# Editing a minibinder against a Vogelbacteria lactamase

The target is a lactamase from Candidatus Vogelbacteria.

Target sequence: MVITYYGLACLKVSFGDTVVAVNPIGKGHDVKSARFGADVALISVPTEGFNGQEAVAFGSKEPFVIDGPGEYEYSGIFIKGYESVGPQDQVNTIYSFLLEGIRVVHLGALAVATLPPDVLEEISGADIVVAPAGAEGSLPAKAAAKLAASLESKIIIPVLFGDSKSGLLSEFLAEAGAAARTPIDKLSVKKKDLEGQEAEIVVLQTT

Starting binder: MKKKKKRWYVSFRLENENGEVALMRQIFYASSREEIQEAARERKEELKKQYRRNGRFGKIEIIEIEEEE

Predicted complex (target, then binder):
Amino acid sequence: MVITYYGLACLKVSFGDTVVAVNPIGKGHDVKSARFGADVALISVPTEGFNGQEAVAFGSKEPFVIDGPGEYEYSGIFIKGYESVGPQDQVNTIYSFLLEGIRVVHLGALAVATLPPDVLEEISGADIVVAPAGAEGSLPAKAAAKLAASLESKIIIPVLFGDSKSGLLSEFLAEAGAAARTPIDKLSVKKKDLEGQEAEIVVLQTT
Amino acid sequence: MKKKKKRWYVSFRLENENGEVALMRQIFYASSREEIQEAARERKEELKKQYRRNGRFGKIEIIEIEEEE
């Protein structure tokens, strides 16, 4: 599995020819809309910077677009979406999906840390948790770090932390008890590499 | 109570021009079976508009409506 970061909350998650786009950035942001093709596009909130599914219709790929809570299956990919509160009281969808035997949970643009117990049970223990860190009206960085740690994943990937001048990433890392992290270009991981792994924070460099 | 909404699951089958199938099961809040049946039909029409534009997944069927236990 390979994960690359495009800014805001946008991730490309791939295994072989299978590509999942999460919160794709449309035109009007730093990421060009025709950069990669996706089989599935997951949209957590219906706002600009998250709902650019056109940007991931490229080459021979046009994504199946998922834009809300529910359960979904396409092309051997199983996705669950959980209702939560986003910025300005809009619905935020938390997505959980399995790819290459690795369970990824993306918290979207979550703005309220309190979640129903059944949702917490469903999203806890994922291999990878992607957490917003205060930008775009998401959870304040300290609250986000506390929530992400409580989910007991093997890898935590912060998103929505703005630029280096915001200090949001530094706040997130400090709350998690982490030293400064050098951003990496991509995360490359296999299911077996995660066995017995303690929680690790991975900071991805914007592509 | 008549105003107390329950959780419902509505399942849709979407098929594209290549015969590929997507399955969608969405959560709705409704007070009665009549209300949920109307909401499911409205959602089907929304999905038709969303996917018809590019010809992708234009065949949409409501395959199940379930009340949460």
């Amino acid at each position: 599995m390979v994960i690359t970061y495009y800014g805001l909350a946008c991730l490309k998650v791939s295994f072989g020819d299978t590509v999942v786009a999460v919160n794709p950035i449309g035109k009007g942001h730093d990421v060009k809309s025709a950069r990669f093709g996706a089989d599935v596009a997951l949209i957590s909130v219906p706002t600009e910077g998250f709902n650019g599914q056109e940007a991931v219709a490229f080459g021979s790929k046009e994504p199946f677009v998922i834009d809300g809570p529910g359960e979904y299956e396409y092309s051997g990919i199983f996705i669950k979406g959980y209702e939560s509160v986003g910025p300005q009281d809009q619905v935020n969808t938390i997505y959980s999906f399995l790819l290459e035997g690795i369970r990824v949970v993306h918290l979207g643009a979550l703005a309220v840390a309190t979640l129903p117990p059944d949702v917490l049970e469903e999203i806890s223990g994922a291999d990878i948790v992607v957490a917003p860190a205060g930008a775009e009206g998401s959870l304040p960085a300290k609250a986000a770090a506390k929530l992400a740690a409580s989910l007991e994943s093997k890898i935590i990937i912060p998103v929505l932390f703005g630029d280096s001048k915001s200090g949001l990433l530094s706040e997130f890392l400090a709350e998690a008890g982490a030293a400064a992290r050098t951003p990496i270009d991509k995360l490359s991981v296999k299911k077996k590499d995660l066995e017995g792994q303690e929680a690790e924070i991975v900071v991805l460099q914007t592509t | 109570m008549k105003k107390k909404k329950k959780r419902w699951y509505v399942s849709f089958r979407l098929e594209n021009e290549n015969g590929e199938v997507a399955l969608m099961r969405q959560i709705f809040y409704a007070s009665s079976r009549e209300e949920i049946q109307e909401a499911a039909r409205e959602r089907k029409e929304e999905l038709k508009k969303q996917y018809r534009r590019n010809g992708r997944f234009g065949k949409i069927e409501i395959i199940e409506i379930e009340e949460e236990e």

Every structure and binding change here is computed from modelled interfaces, not measured.

## The binder's second strand and neighboring loop

The first candidate combines M24Q and R25N, and predicted affinity falls sharply from the starting design's. In the binder's second strand, M24 packs against target F64 and Y72, while R25 makes a backbone hydrogen bond and a salt bridge with target E71. The candidate has no reliable pose, so its contacts cannot be read.

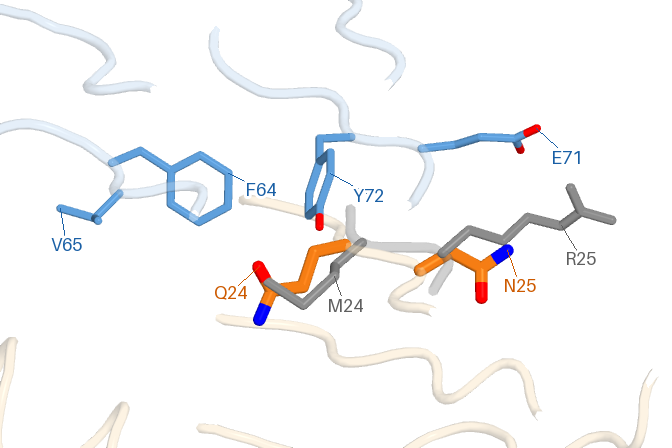
M24Q and R25N near target F64, E71 and Y72, with old side chains gray, new ones orange and target residues blue. In every panel, a dashed line is a polar contact in that particular model; the text goes by what most predictions agree on, which may be fewer bonds.

Carrying E20G and M24L, the binder is probably much weaker than the incumbent, still the starting design. Glycine removes the side chain that hydrogen-bonds to target Y74, and branched leucine may fit the aromatic surface less well than flexible methionine. Again no trustworthy pose emerges, and either edit could be responsible.

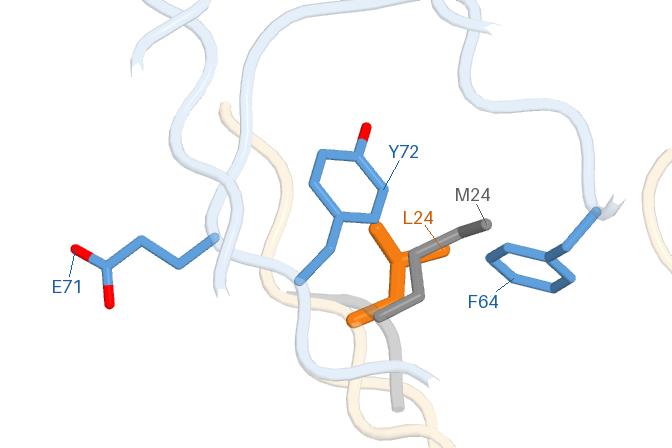
M24L beside target F64, E71 and Y72.

Taken on its own, F57W appears neutral for predicted binding. This loop residue rests on target F64 and Y74 with either ring, so the larger aromatic seems to fit without adding much. F57 stays.

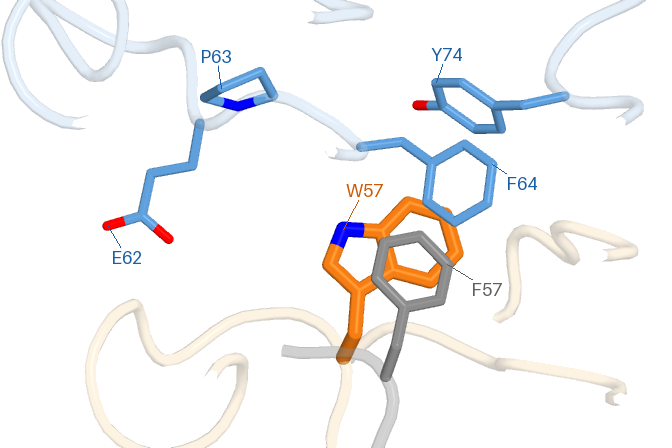
F57W beside target E62, P63, F64 and Y74.

If you make A22S in the second strand, predicted binding goes down. Alanine touches both target F64 and Y74, serine only Y74, and hydrogen bonds from binder E20, Q26 and N54 disappear. A hydroxyl probably suits this greasy spot poorly.

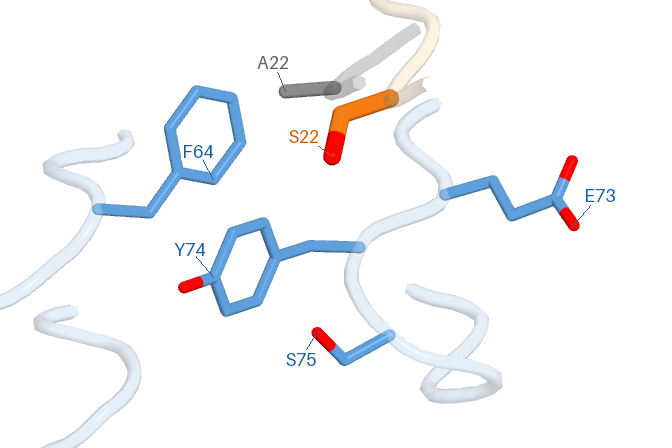
A22S beside target F64, E73 and Y74.

Predicted affinity following R25Y and R56F drops far below the incumbent's. Aromatics replace the arginine paired with target E71 and the loop arginine that hydrogen-bonds to target Y74 and the backbone of E62. With no dependable pose, I cannot separate their effects.

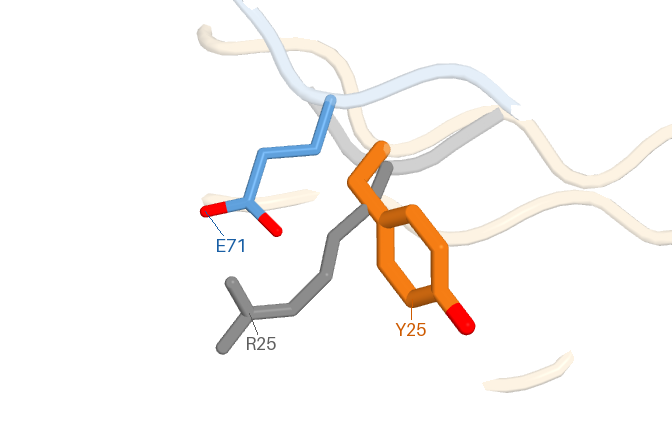
R25Y beside target E71.

## The helix and the strand pairing

Carrying Q50I in its first helix, the binder probably binds no differently from the incumbent. Glutamine only grazes target V65, and isoleucine only grazes Q53 and D67. The position looks peripheral, and the edit is dropped.

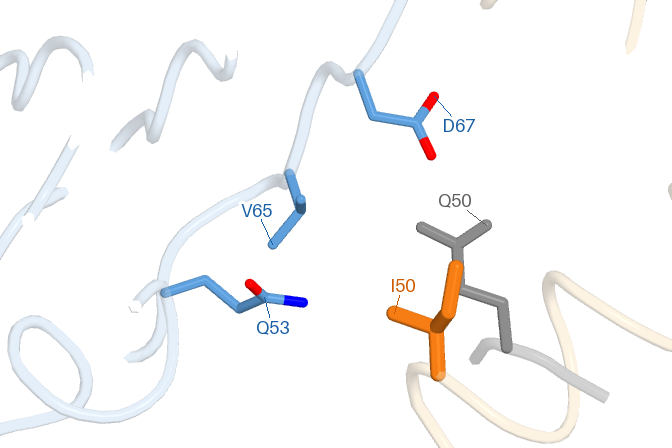
Q50I near target Q53, V65 and D67.

By itself, R25N appears to favor binding in the model, and this candidate becomes the incumbent. Asparagine gives up the salt bridge to target E71 but keeps the backbone hydrogen bond and packing, while binder I27 gains contact with target G70. The contacts don't clearly explain the gain, but the salt bridge seems dispensable, and M24Q becomes the likelier cause of the first candidate's loss.

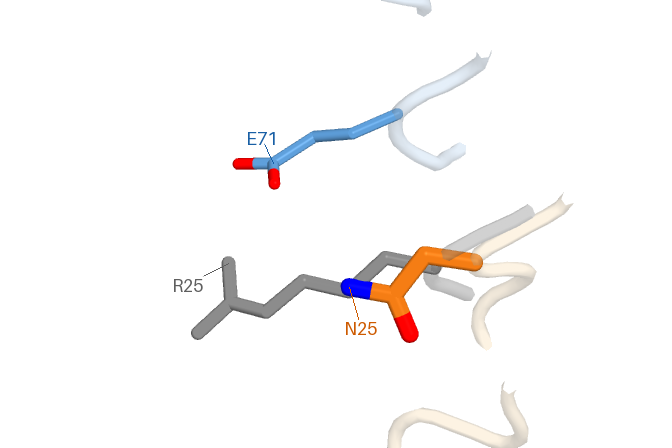
R25N beside target E71.

Add I27V and R43K, and predicted binding goes up, so both are carried forward. Valine, well suited to a strand, keeps the backbone hydrogen bond and packing with target P69 while losing G70. Lysine in the helix preserves the salt bridge to target D67. Binder Q26 and Q50 gain packing on target Y72 and V65, although binder E46 now lies near the like-charged D67. Shorter side chains may let the surfaces settle together, but neither edit can claim the credit alone.

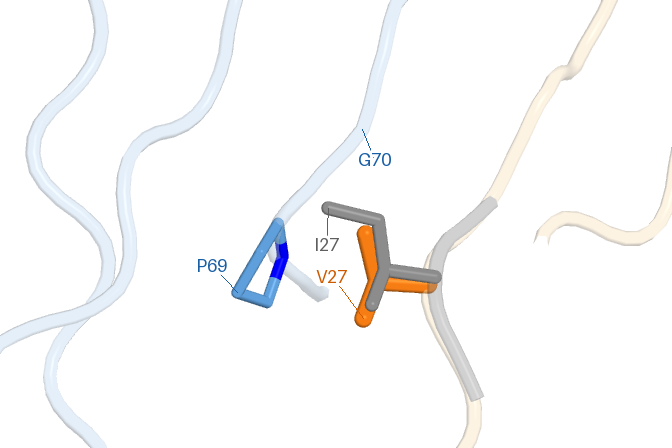
I27V beside target P69 and G70.

With A22V and Q26R, predicted affinity decreases steeply against the new incumbent. Valine still touches target F64 and Y74. Arginine trades glutamine's hydrogen bonds to target D67 and Y72, and its packing on Y72, for a salt bridge to D67. Crowding at 22 or the lost glutamine contacts could each be the cost.

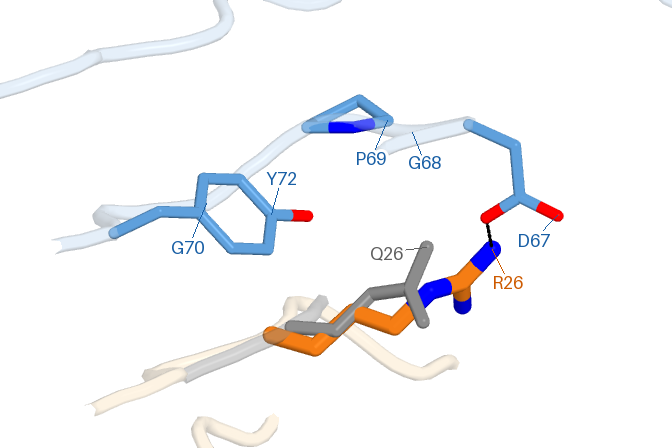
Q26R near target D67, P69 and Y72.

## Around target E62, F64 and Y74

Carrying N25R and R56L, the binder is probably stronger, and this candidate takes over as incumbent. R25 restores the salt bridge to target E71. In the loop, leucine gives up arginine's hydrogen bond to the backbone of target S60 but still packs on E62. Binder E20 also loses its bond to target Y74. Since removing R25 helped earlier, I suspect the leucine, a nonpolar neighbor for F57, though it is never tested alone.

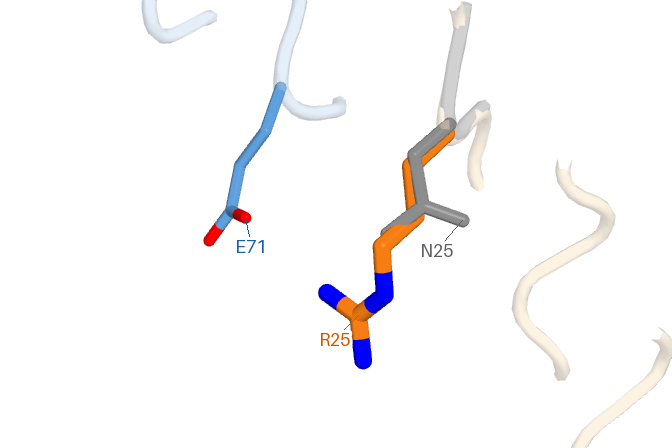
N25R beside target E71.

Together, A22P and Q50H appear to disfavor binding strongly in the model. The pose shifts, and proline leaves target F64 and Y74, merely brushing E73. Histidine, where glutamine was marginal, packs on target P63, F64 and Y74 and hydrogen-bonds to Y74 and the P63 backbone. Meanwhile, binder R25, Q26 and Y51 lose polar contacts.

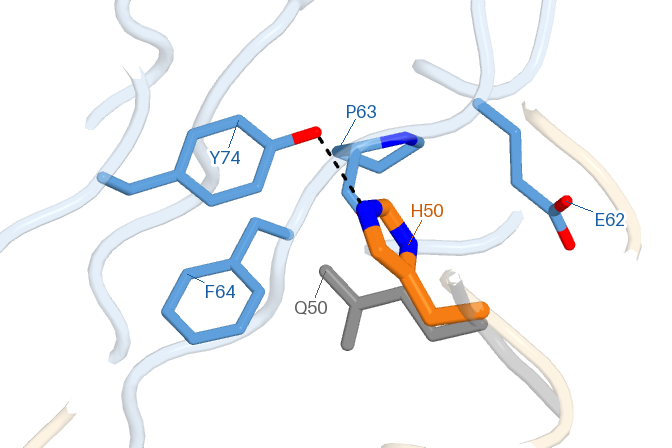
Q50H near target P63, F64 and Y74, with the old binder laid onto the new pose.

If you make only A22P, predicted binding again falls far, so proline is enough to do the damage. In the shifted pose it sits on target E73 instead of the aromatics, binder L23 loses its backbone hydrogen bond to E73, and binder M24 leaves F64. Proline, with its constrained backbone and no amide hydrogen, probably distorts the pairing strand.

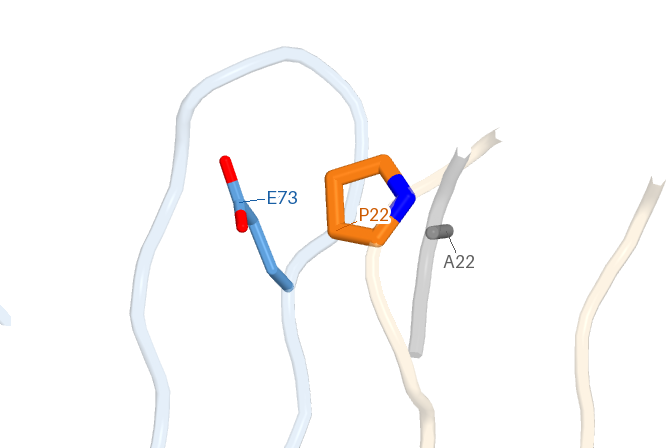
A22P beside target E73, with the old binder laid onto the new pose.

Predicted affinity is maintained after N54T in the helix. Threonine keeps the packing on target E62 without asparagine's hydrogen bond, suggesting that this bond contributes little. The incumbent keeps N54.

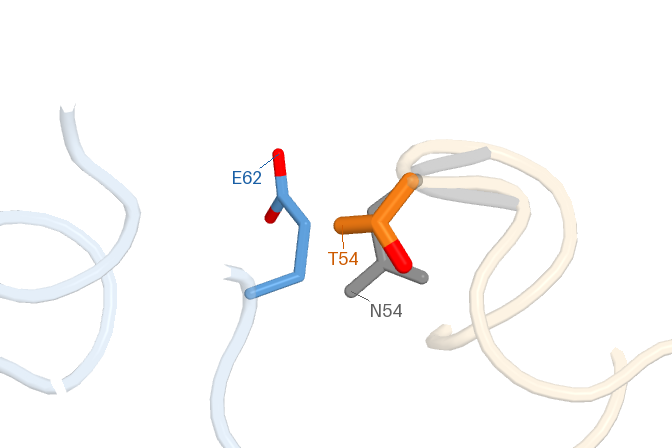
N54T beside target E62.

Carrying Q26R and Y51F, the binder is probably far weaker than the incumbent. Arginine makes a salt bridge and a hydrogen bond to the backbone of target D67, but only packs on Y72, where glutamine hydrogen-bonded. In the helix, phenylalanine lacks the hydroxyl that bonded to the backbone of target V65 and instead touches E62. Both Q26R candidates fare badly, which casts suspicion on that edit without isolating it.

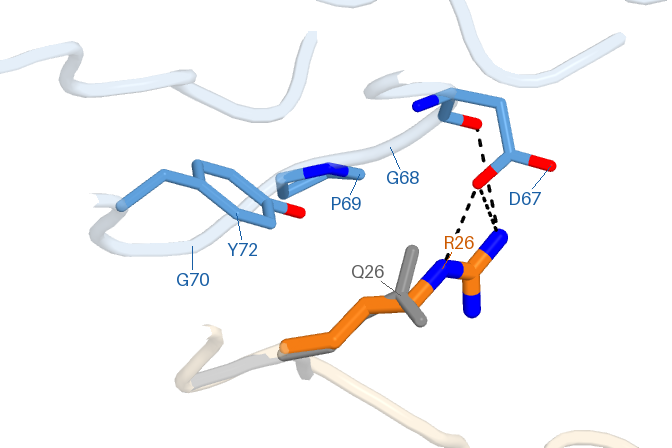
Q26R near target D67, G68 and Y72.

Taken alone, F57V appears to disfavor binding in the model. Valine makes no lasting target contact, presumably being too short to reach F64 and Y74 as the ring does, and neighboring binder L56 comes off target E62.

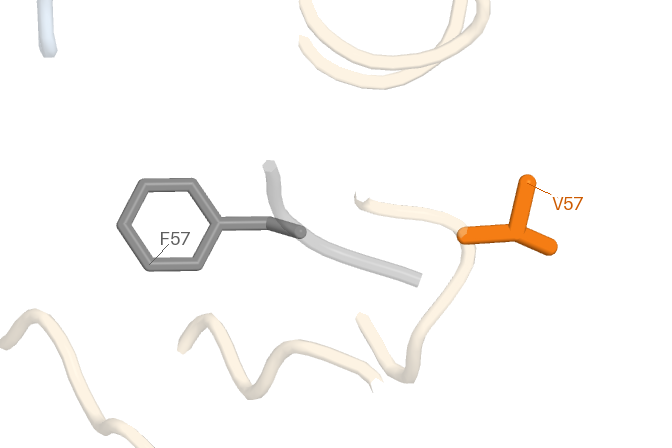
F57V, with the old binder laid onto the new pose.

## The interface as a whole

The best design is the incumbent reached through N25R and R56L. It differs from the start by I27V, R43K and R56L, and is predicted to bind far better, with a confidently modelled interface.

Final binder: MKKKKKRWYVSFRLENENGEVALMRQVFYASSREEIQEAAREKKEELKKQYRRNGLFGKIEIIEIEEEE

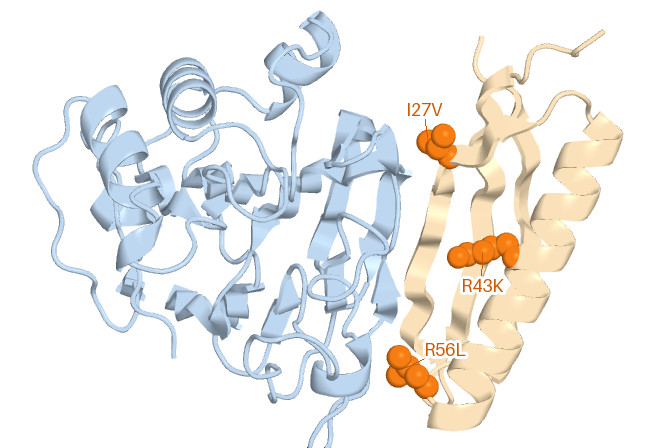
The final complex, with the target pale blue, the binder pale orange and side chains that differ from the start as orange spheres.

The predictions favor an undistorted binder strand whose L23, R25 and V27 backbones pair with target E73, E71 and P69. Position 25 accepts arginine or asparagine. Target F64, Y72 and Y74 want nonpolar cover: a small alanine at binder position 22, methionine at 24 and an aromatic ring at 57.

Around that core, the best model has binder Q26 hydrogen-bonded to target D67 and Y72, Y51 bonded to the V65 backbone, K43 paired with D67 and L56 against E62. Binder positions 50 and 54 tolerate isoleucine and threonine, respectively.

The predictions argue against proline or serine at 22 and valine at 57. Replacing M24 or putting arginine at 26 also looks risky, though that evidence comes only from paired edits. An added salt bridge is no guarantee of better predicted binding.